# Refining a nanobody against a DUF465 protein, one residue at a time

The target is a DUF465 domain-containing protein from Acidobacteriota, a family whose name simply marks a domain of unknown function. The sequence used here may be only one domain of the full protein.

Target sequence: MPESANGPDSGFRPLDKHAMDMSTADPVRDELLRTSQQFRDLVNQHAEHEKRLSELQHLSFPSDEEQNEETVLKRQKLAIKDEIYAMMHHAQAGH

The binder is a nanobody, a single antibody domain that reaches its target mainly through three loops, CDR1, CDR2 and CDR3.

Starting nanobody: QVQLVESGGGLVRTGGSLRLSCAASGSSGGVFMQKWYRQAPGLQREWIATIWSNGLKGYASSVEGRFTGSRENEETVYLYLNNLEPEDTAVYYCEVLLKNSAQFYWGQGTQVTVSS

The two are predicted to dock like this:
């Protein structure tokens, strides 16, 4: 039984919050948007998830399927966000 | 019920190659994201690769250029390990996030041993 599969592999969450609080004028993010199709695709995917989540969160009486969709999209959005910030930190460390 | 199986490990000499497989059987909508980790005895797990359902791939600097991920289908991802070194000796694990579940899944791992 692998016991250490948890926790450390998600250690970018504090960095995600910190980078997100500063990202509206972040030059590393702006450079990646200009130069990386991978980065643009992740940012677009994140935005599509946020849009769908907003729709689901405004439902008064969501079905079981809609509640499950919301939970799944929240998890996927976190995974996308983690990768966005990992790319930003890699680009920052590289130059 | 979803079952995650890693396979393809084995013993190879330095400079050799292996193909690892990560298969998530029983998933109804396929895999959204797969990550590969490895753990050598006495060390912490090390992230090595991420393969996304949209074709994006990312690699740790320690393996970039030598390891290549490839999506076979909705359930299966391969990791090609080339130019193997003894330092690559570890148990390799796959972690998945499915398109239709918020649950992460881990396999039992596959042993890779690189002899000098």
């Amino acid at each position: 039984m692998p016991e250490s599969a948890n926790g450390p592999d998600s250690g970018f969450r504090p960095l995600d919050k910190h980078a997100m609080d500063m990202s509206t004028a972040d030059p590393v993010r702006d450079e990646l948007l200009r130069t990386s199709q991978q980065f643009r695709d992740l940012v677009n995917q994140h935005a599509e998830h946020e849009k769908r989540l907003s729709e689901l969160q405004h439902l008064s009486f969501p079905s079981d399927e809609e509640q499950n969709e919301e939970t799944v999209l929240k998890r996927q959005k976190l995974a996308i966000k983690d990768e966005i910030y990992a790319m930003m930190h890699h680009a920052q460390a590289g130059h | 019920q979803v079952q995650l199986v890693e396979s393809g490990g084995g013993l190879v000499r330095t400079g050799g190659s292996l193909r690892l497989s990560c298969a998530a059987s029983g998933s109804s909508g396929g895999v959204f994201m797969q990550k590969w980790y490895r753990q050598a005895p006495g060390l912490q797990r090390e992230w090595i690769a991420t393969i996304w359902s949209n074709g994006l791939k990312g690699y740790a600097s320690s393996v970039e250029g030598r390891f290549t991920g490839s999506r076979e289908n909705e359930e299966t991802v391969y990791l090609y390990l080339n130019n193997l070194e003894p330092e690559d000796t570890a148990v390799y694990y796959c972690e998945v996030l499915l398109k239709n579940s918020a649950q992460f899944y881990w396999g039992q791992g596959t042993q890779v041993t690189v002899s000098s």

Residues are numbered sequentially along each chain as shown, not by an antibody scheme. All structures and outcomes below are computed by a prediction model, not measured, and may not reflect real binding.

## The site and the three loops

The modelled site is a helical surface of the target that mixes greasy residues, such as L42, A79 and I80, with polar and charged ones, such as Q38, D41, Q45, R75, Q76 and E83. All three binder loops reach it. From CDR1, F32 lies against target residues Q45, Q76 and I80. From CDR2, W52 covers A79, I80 and E83, L56 rests on Q38, D41 and L42, and the backbone of K57 hydrogen-bonds to Q38. From CDR3, L97 touches R75 and Q76, F104 touches R75, A102 sits on T71, and the backbones of K99 and A102 hydrogen-bond to Q76 and R75 respectively.

Each mutant below carries one change and is compared with the parent, meaning the best design so far. A mutant predicted to outperform the parent replaces it; otherwise the parent stays.

## CDR3 beside T71 and R75

The first mutant is A102G, which trims a CDR3 alanine to glycine. It is predicted to impair binding, so the parent stays. In the parent, the small methyl group of A102 sits on target T71, while its backbone hydrogen-bonds to target R75. The model gives no reliable placement for G102, so its new contacts cannot be read. Glycine has no side chain to offer T71 and makes a loop more flexible, which may be part of the loss.

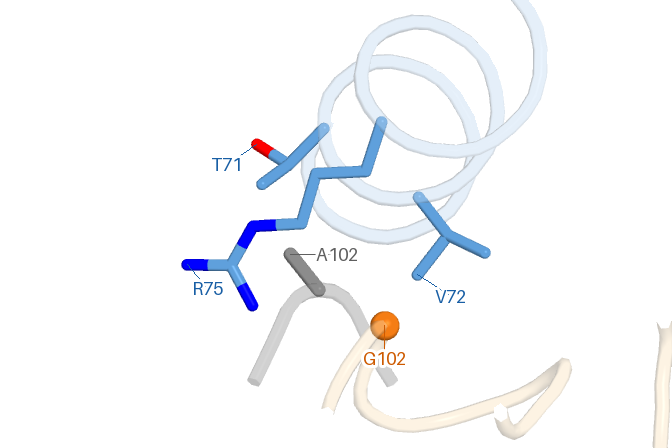
A102G in close-up, with target residues T71, V72 and R75. These views use one predicted model apiece and draw its polar contacts as dashes; a bond that most other predictions lack is treated as absent in the text.

The next mutant, A102E, puts a long, negatively charged side chain at the same place. Predicted affinity decreases again, and the parent is kept. A nearby arginine, R75, might seem a natural partner for a glutamate, but the model does not settle on a trustworthy position for E102, so no salt bridge can be claimed. One possible reason for the loss is size: glutamate is much larger than the alanine that fits beside T71.

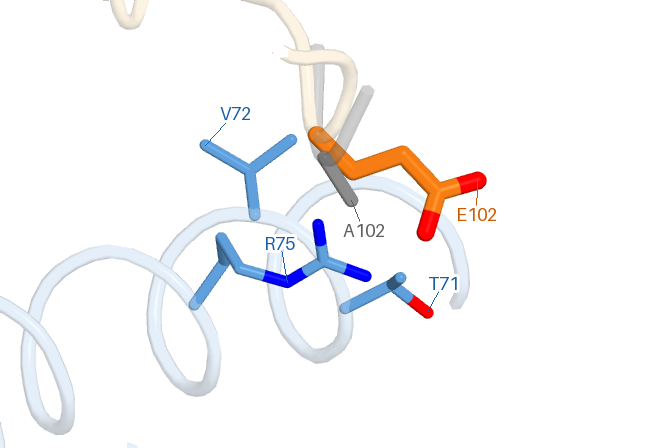
A102E in close-up, with target residues T71, V72 and R75.

A102M keeps the position uncharged but makes it long and greasy. It is expected to be a much weaker binder than the parent, which remains in place. Here too the predicted placement is too uncertain to interpret. Methionine carries no charge, so charge cannot be the problem in this mutant; its extra bulk relative to alanine is the more likely difficulty, though the contacts cannot confirm it.

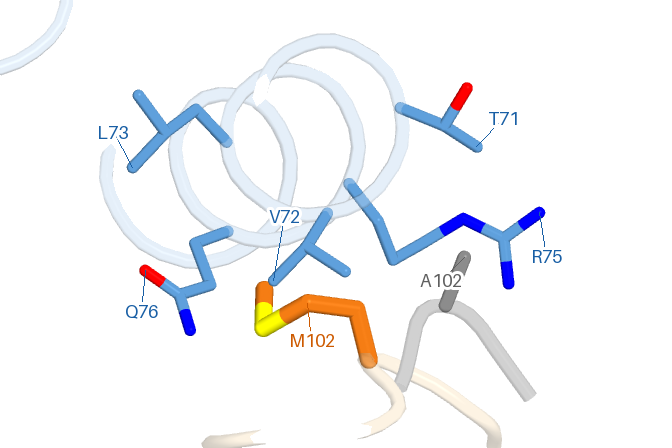
A102M laid onto the earlier design's pose, with target residues including T71, V72, R75 and Q76.

## CDR1 over Q45, Q76 and I80

F32D replaces the CDR1 phenylalanine with a short, negatively charged aspartate. It is predicted to be strongly deleterious, and the parent is unchanged. F32 spreads an aromatic ring over target Q45, Q76 and I80. The model offers no dependable position for D32, but the chemistry suggests a reason: aspartate gives up the ring and brings a charge that greasy I80 cannot satisfy.

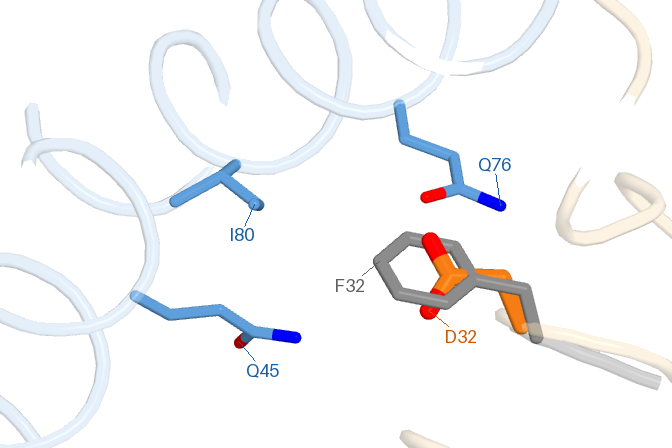
F32D laid onto the earlier design's pose, with target residues Q45, Q76 and I80.

## CDR3 along R75 and Q76

In L97F, a CDR3 leucine becomes the larger, aromatic phenylalanine. The mutant underperforms the parent by a wide margin in silico and is not carried forward. L97 normally lies against target R75 and Q76. Both residues are hydrophobic, so lost greasiness is not an obvious explanation. The phenylalanine may be too large or the wrong shape for this spot, but its placement is not predicted with confidence.

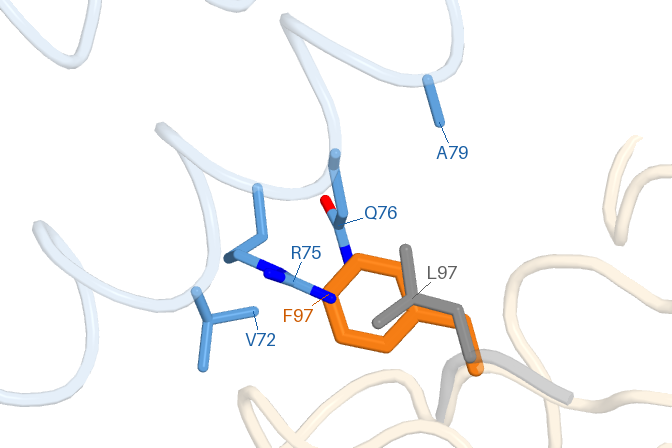
L97F in close-up, with target residues V72, R75, Q76 and A79.

S101Y changes the serine just before A102 into a large aromatic residue. It is expected to be a weaker binder, and the parent holds. S101 makes only marginal contact with target V72, so there is little existing interaction to lose. The likelier trouble is what arrives: a bulky ring where a tiny side chain was enough. The model leaves the position of Y101 unresolved, so this remains an inference.

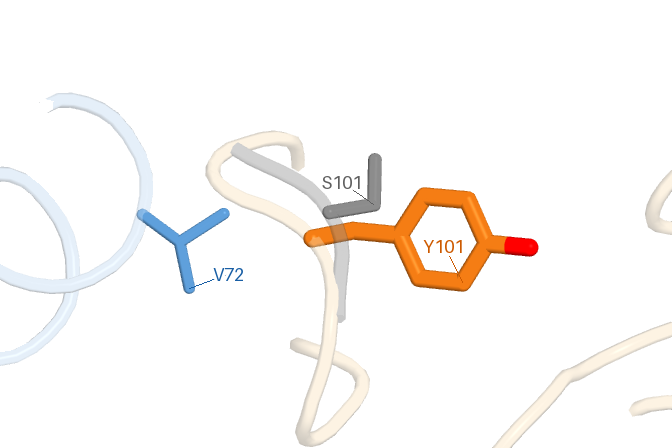
S101Y laid onto the earlier design's pose, with target residue V72.

L97D returns to the leucine that touches R75 and Q76, now giving it a negative charge. Predicted affinity decreases sharply, and the parent stays. On paper, aspartate could pair with the positive charge of target R75. No confident arrangement shows that happening. A plausible cost is the loss of leucine's greasy surface, which a small charged group does not replace.

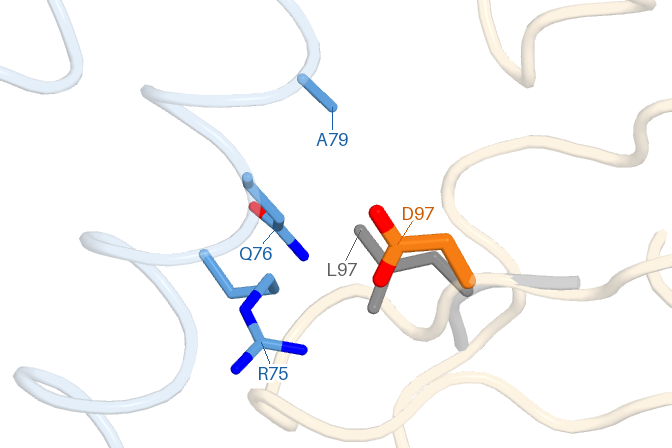
L97D laid onto the earlier design's pose, with target residues R75, Q76 and A79.

F104A cuts a CDR3 phenylalanine down to a methyl group. It is predicted to be neutral, and the parent is retained. F104 rests on target R75 in the parent, whereas A104 keeps no steady contact with the target. The modelled pose also shifts, and the backbone hydrogen bonds from K57 to Q38 and from A102 to R75 disappear. Those losses would suggest a weaker binder, so the contacts do not explain the even result. It does hint that the ring of F104 contributes little to the prediction.

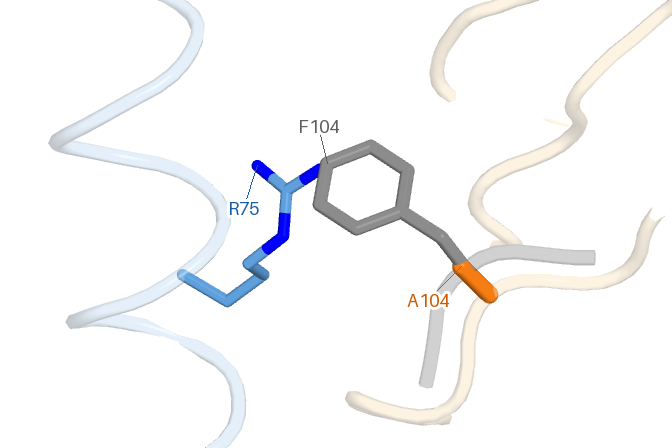
F104A in close-up, with target residue R75.

## CDR1 and CDR2 across the helices

F32Y makes a gentler change in CDR1, keeping the aromatic ring and adding a hydroxyl group. It is still predicted to impair binding, and the parent does not change. F32 sits against Q45, Q76 and I80, and Y32 has no well-defined predicted position there. Since the ring is preserved, the added polar group is the natural suspect, perhaps because it suits the greasy part of this surface poorly.

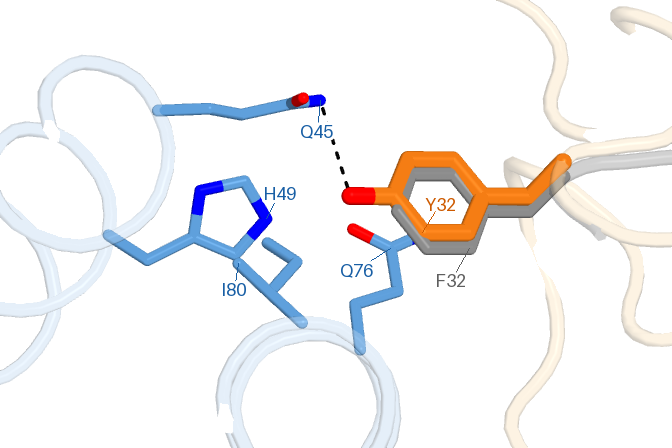
F32Y in close-up, with target residues Q45, H49, Q76 and I80.

G58R places a long, positively charged side chain in CDR2, where glycine has no steady contact with the target. The mutant outperforms the parent in silico and becomes the new parent. R58 now lies against target E83 and forms a salt bridge with it, and L56 also gains contact with E83. The pose shifts, and the K57 backbone hydrogen bond to Q38 is lost. The pairing of opposite charges probably outweighs that loss.

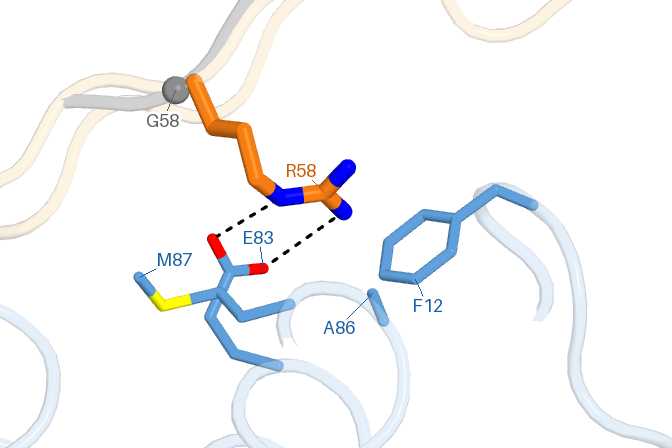
G58R in close-up, with target residues including E83, A86 and M87.

N54I, also in CDR2, exchanges a polar asparagine for a greasy, branched isoleucine. Against the parent carrying R58, it is predicted to be neutral, so it is not adopted. N54 only grazes target Q45, while I54 makes fuller contact with it, and the pose moves again. More contact does not bring a better prediction here, and the contacts alone do not say why.

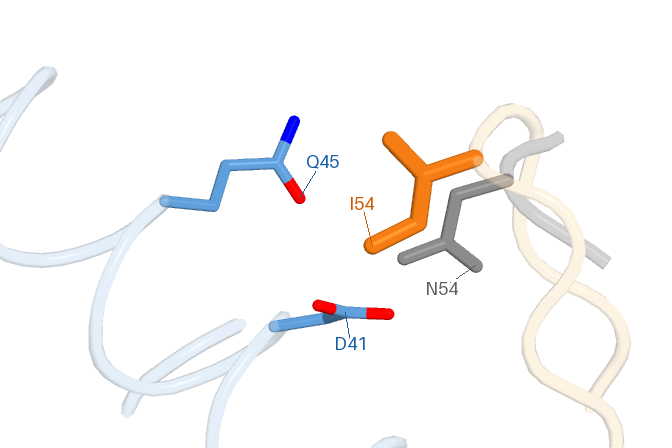
N54I in close-up, with target residues D41 and Q45.

F32D is then tried once more, this time on the parent with R58. It is again expected to be a far weaker binder, and the parent remains. The aromatic contact with Q45, Q76 and I80 is the starting point as before, and the model again cannot place D32 reliably. The new arginine elsewhere in the binder does not rescue the change, in keeping with the idea that a small charged residue is a poor substitute for this ring.

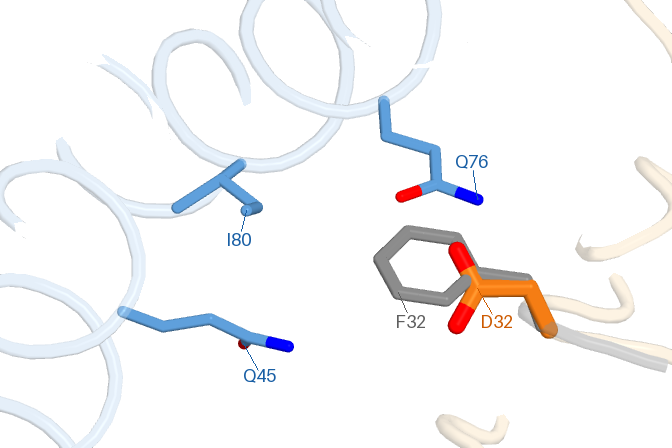
F32D laid onto the earlier design's pose, with target residues Q45, Q76 and I80.

## CDR3 and CDR2 on either side of the site

L97G removes the CDR3 leucine's side chain altogether. It is predicted to be deleterious, and the parent is kept. Where L97 touches target R75 and Q76, G97 holds no steady contact with the target at all. This mutant gives a clearer reading than the earlier ones at the position: the missing side chain takes its contacts with it, and that is the likely reason for the lower prediction.

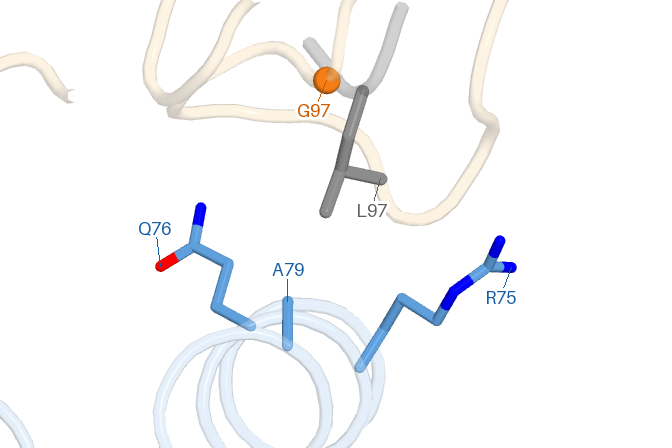
L97G in close-up, with target residues R75, Q76 and A79.

L56V shortens a CDR2 leucine to valine, which is still greasy but smaller. It is predicted to improve binding and becomes the parent, now with both V56 and R58. V56 keeps the contacts with target Q38 and L42 but gives up the one with E83. Around it, W52 gains contact with L42, N54 forms a hydrogen bond to Q45, and the K57 backbone hydrogen bond to Q38 returns. A smaller side chain may allow the neighboring residues to settle better, so the benefit seems to come from the loop as a whole more than from V56's own contacts.

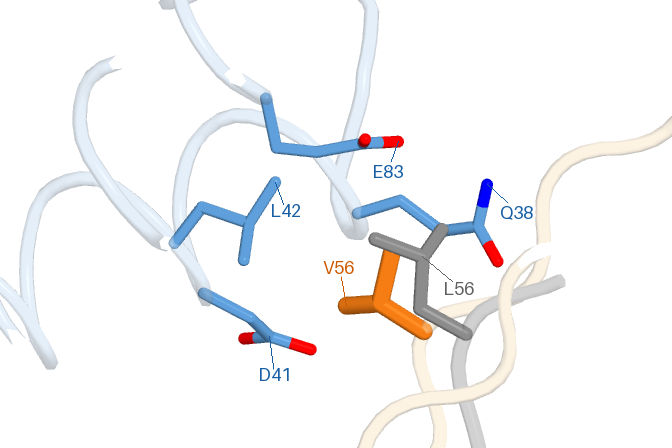
L56V in close-up, with target residues Q38, D41, L42 and E83.

N54I now gets a second test, on the parent with V56 and R58. This time predicted affinity increases, and the mutant is carried forward as the parent. The change costs the N54 hydrogen bond to Q45, and F32 loses its contact with Q45 too. In return, I54 lies against target D41, L42 and Q45, a broader footing than the Q45 contact it made in the earlier test. Greasy contact with L42 is a reasonable explanation for the gain. The same change was neutral beside L56, so its value appears to depend on its surroundings.

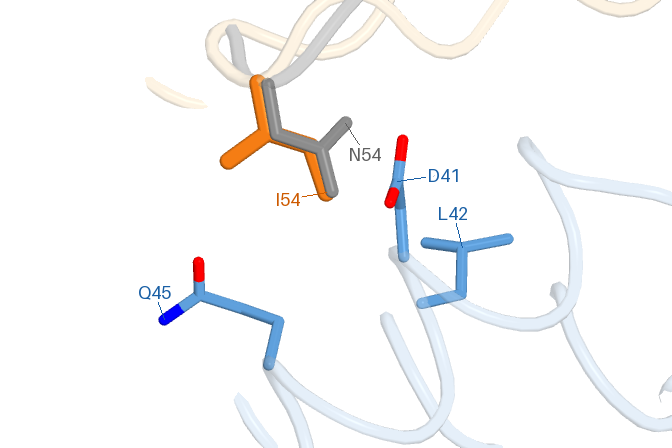
N54I with the old binder laid onto the new pose, and target residues D41, L42 and Q45.

## CDR3 once more

S101W installs the largest natural side chain at the CDR3 serine that barely reaches V72. It is predicted to be strongly deleterious, and the parent stands. The model finds no convincing position for W101. Like tyrosine at this site, tryptophan is aromatic and far larger than serine, so crowding is a sensible inference for both, though neither prediction shows it directly.

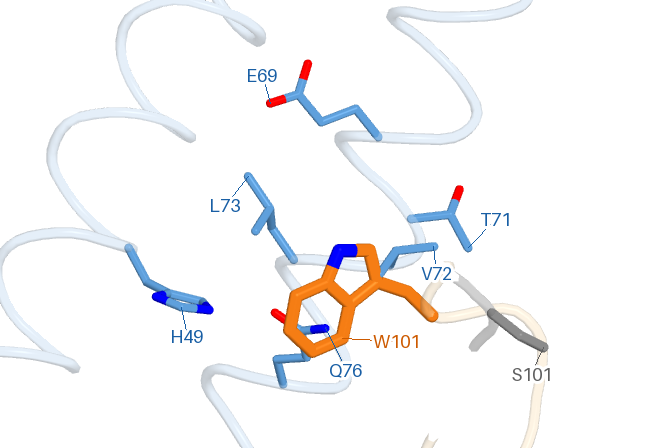
S101W laid onto the earlier design's pose, with target residues including H49, T71, V72 and Q76.

L97I is the most conservative change at its position, since isoleucine has the same atoms as leucine in a different branching pattern. Even so, it is expected to be a much weaker binder, and the parent is not replaced. L97 rests firmly on target R75 and Q76, while I97 makes only faint contact with R75, Q76 and A79. Size and greasiness are essentially unchanged, so the shape of the side chain is the probable cause.

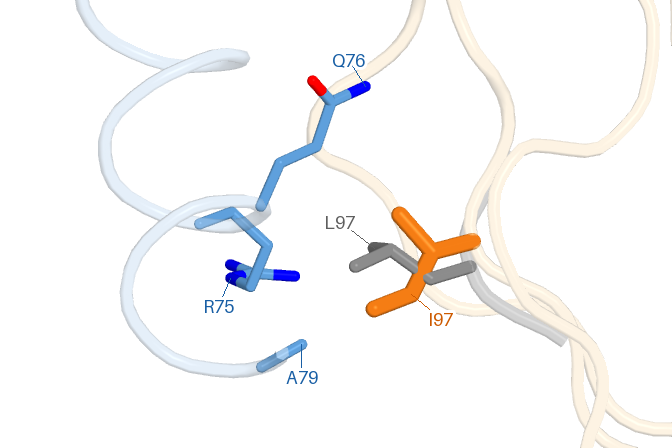
L97I in close-up, with target residues R75, Q76 and A79.

## The finished interface

The best design is the parent carrying G58R, L56V and N54I, and it is predicted to be a far stronger binder than the starting nanobody.

Final nanobody: QVQLVESGGGLVRTGGSLRLSCAASGSSGGVFMQKWYRQAPGLQREWIATIWSIGVKRYASSVEGRFTGSRENEETVYLYLNNLEPEDTAVYYCEVLLKNSAQFYWGQGTQVTVSS

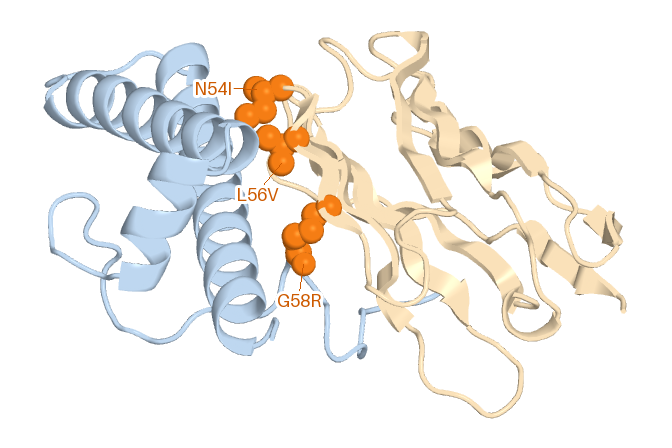
The whole final complex, with the target in pale blue, the binder in pale orange, and the side chains that differ from the start as orange spheres.

All three adopted changes lie in CDR2, and the model is confident about the final interface. There, W52 covers target L42, A79, I80 and E83, I54 rests on D41, L42 and Q45, V56 touches Q38 and L42, and R58 keeps its salt bridge with E83. F32 in CDR1 contacts H49, Q76 and I80, while CDR3 still holds T71, V72, R75 and Q76.

For this target, then, the predictions favor a CDR2 that combines greasy contact with one well-placed positive charge. Position 58 suits arginine, which can pair with E83; no other charged residue is tested there. Position 56 favors a compact greasy residue, with valine ahead of leucine. Position 54 favors isoleucine, but only once valine is at 56, so these two positions are best considered together.

In CDR1, the predictions favor keeping phenylalanine at 32: tyrosine lowers the prediction, and aspartate lowers it greatly on two different parents. In CDR3, leucine at 97 is the clearest choice to preserve, since phenylalanine, aspartate, glycine and isoleucine all do worse. Position 102 favors alanine over both the smaller glycine and the larger glutamate and methionine, and position 101 favors small serine over bulky aromatics. Phenylalanine at 104 looks less critical, because alanine is predicted to do about as well, at least in the starting design.

What to avoid follows from this: large side chains at 101 and 102, a negative charge at 32 or 97, and the assumption that a similar residue will do at 97. Because many of the weaker mutants have no reliable predicted position, the reasons given for them are less certain than the direction of their outcomes, and those outcomes are themselves predictions that only an experiment could test.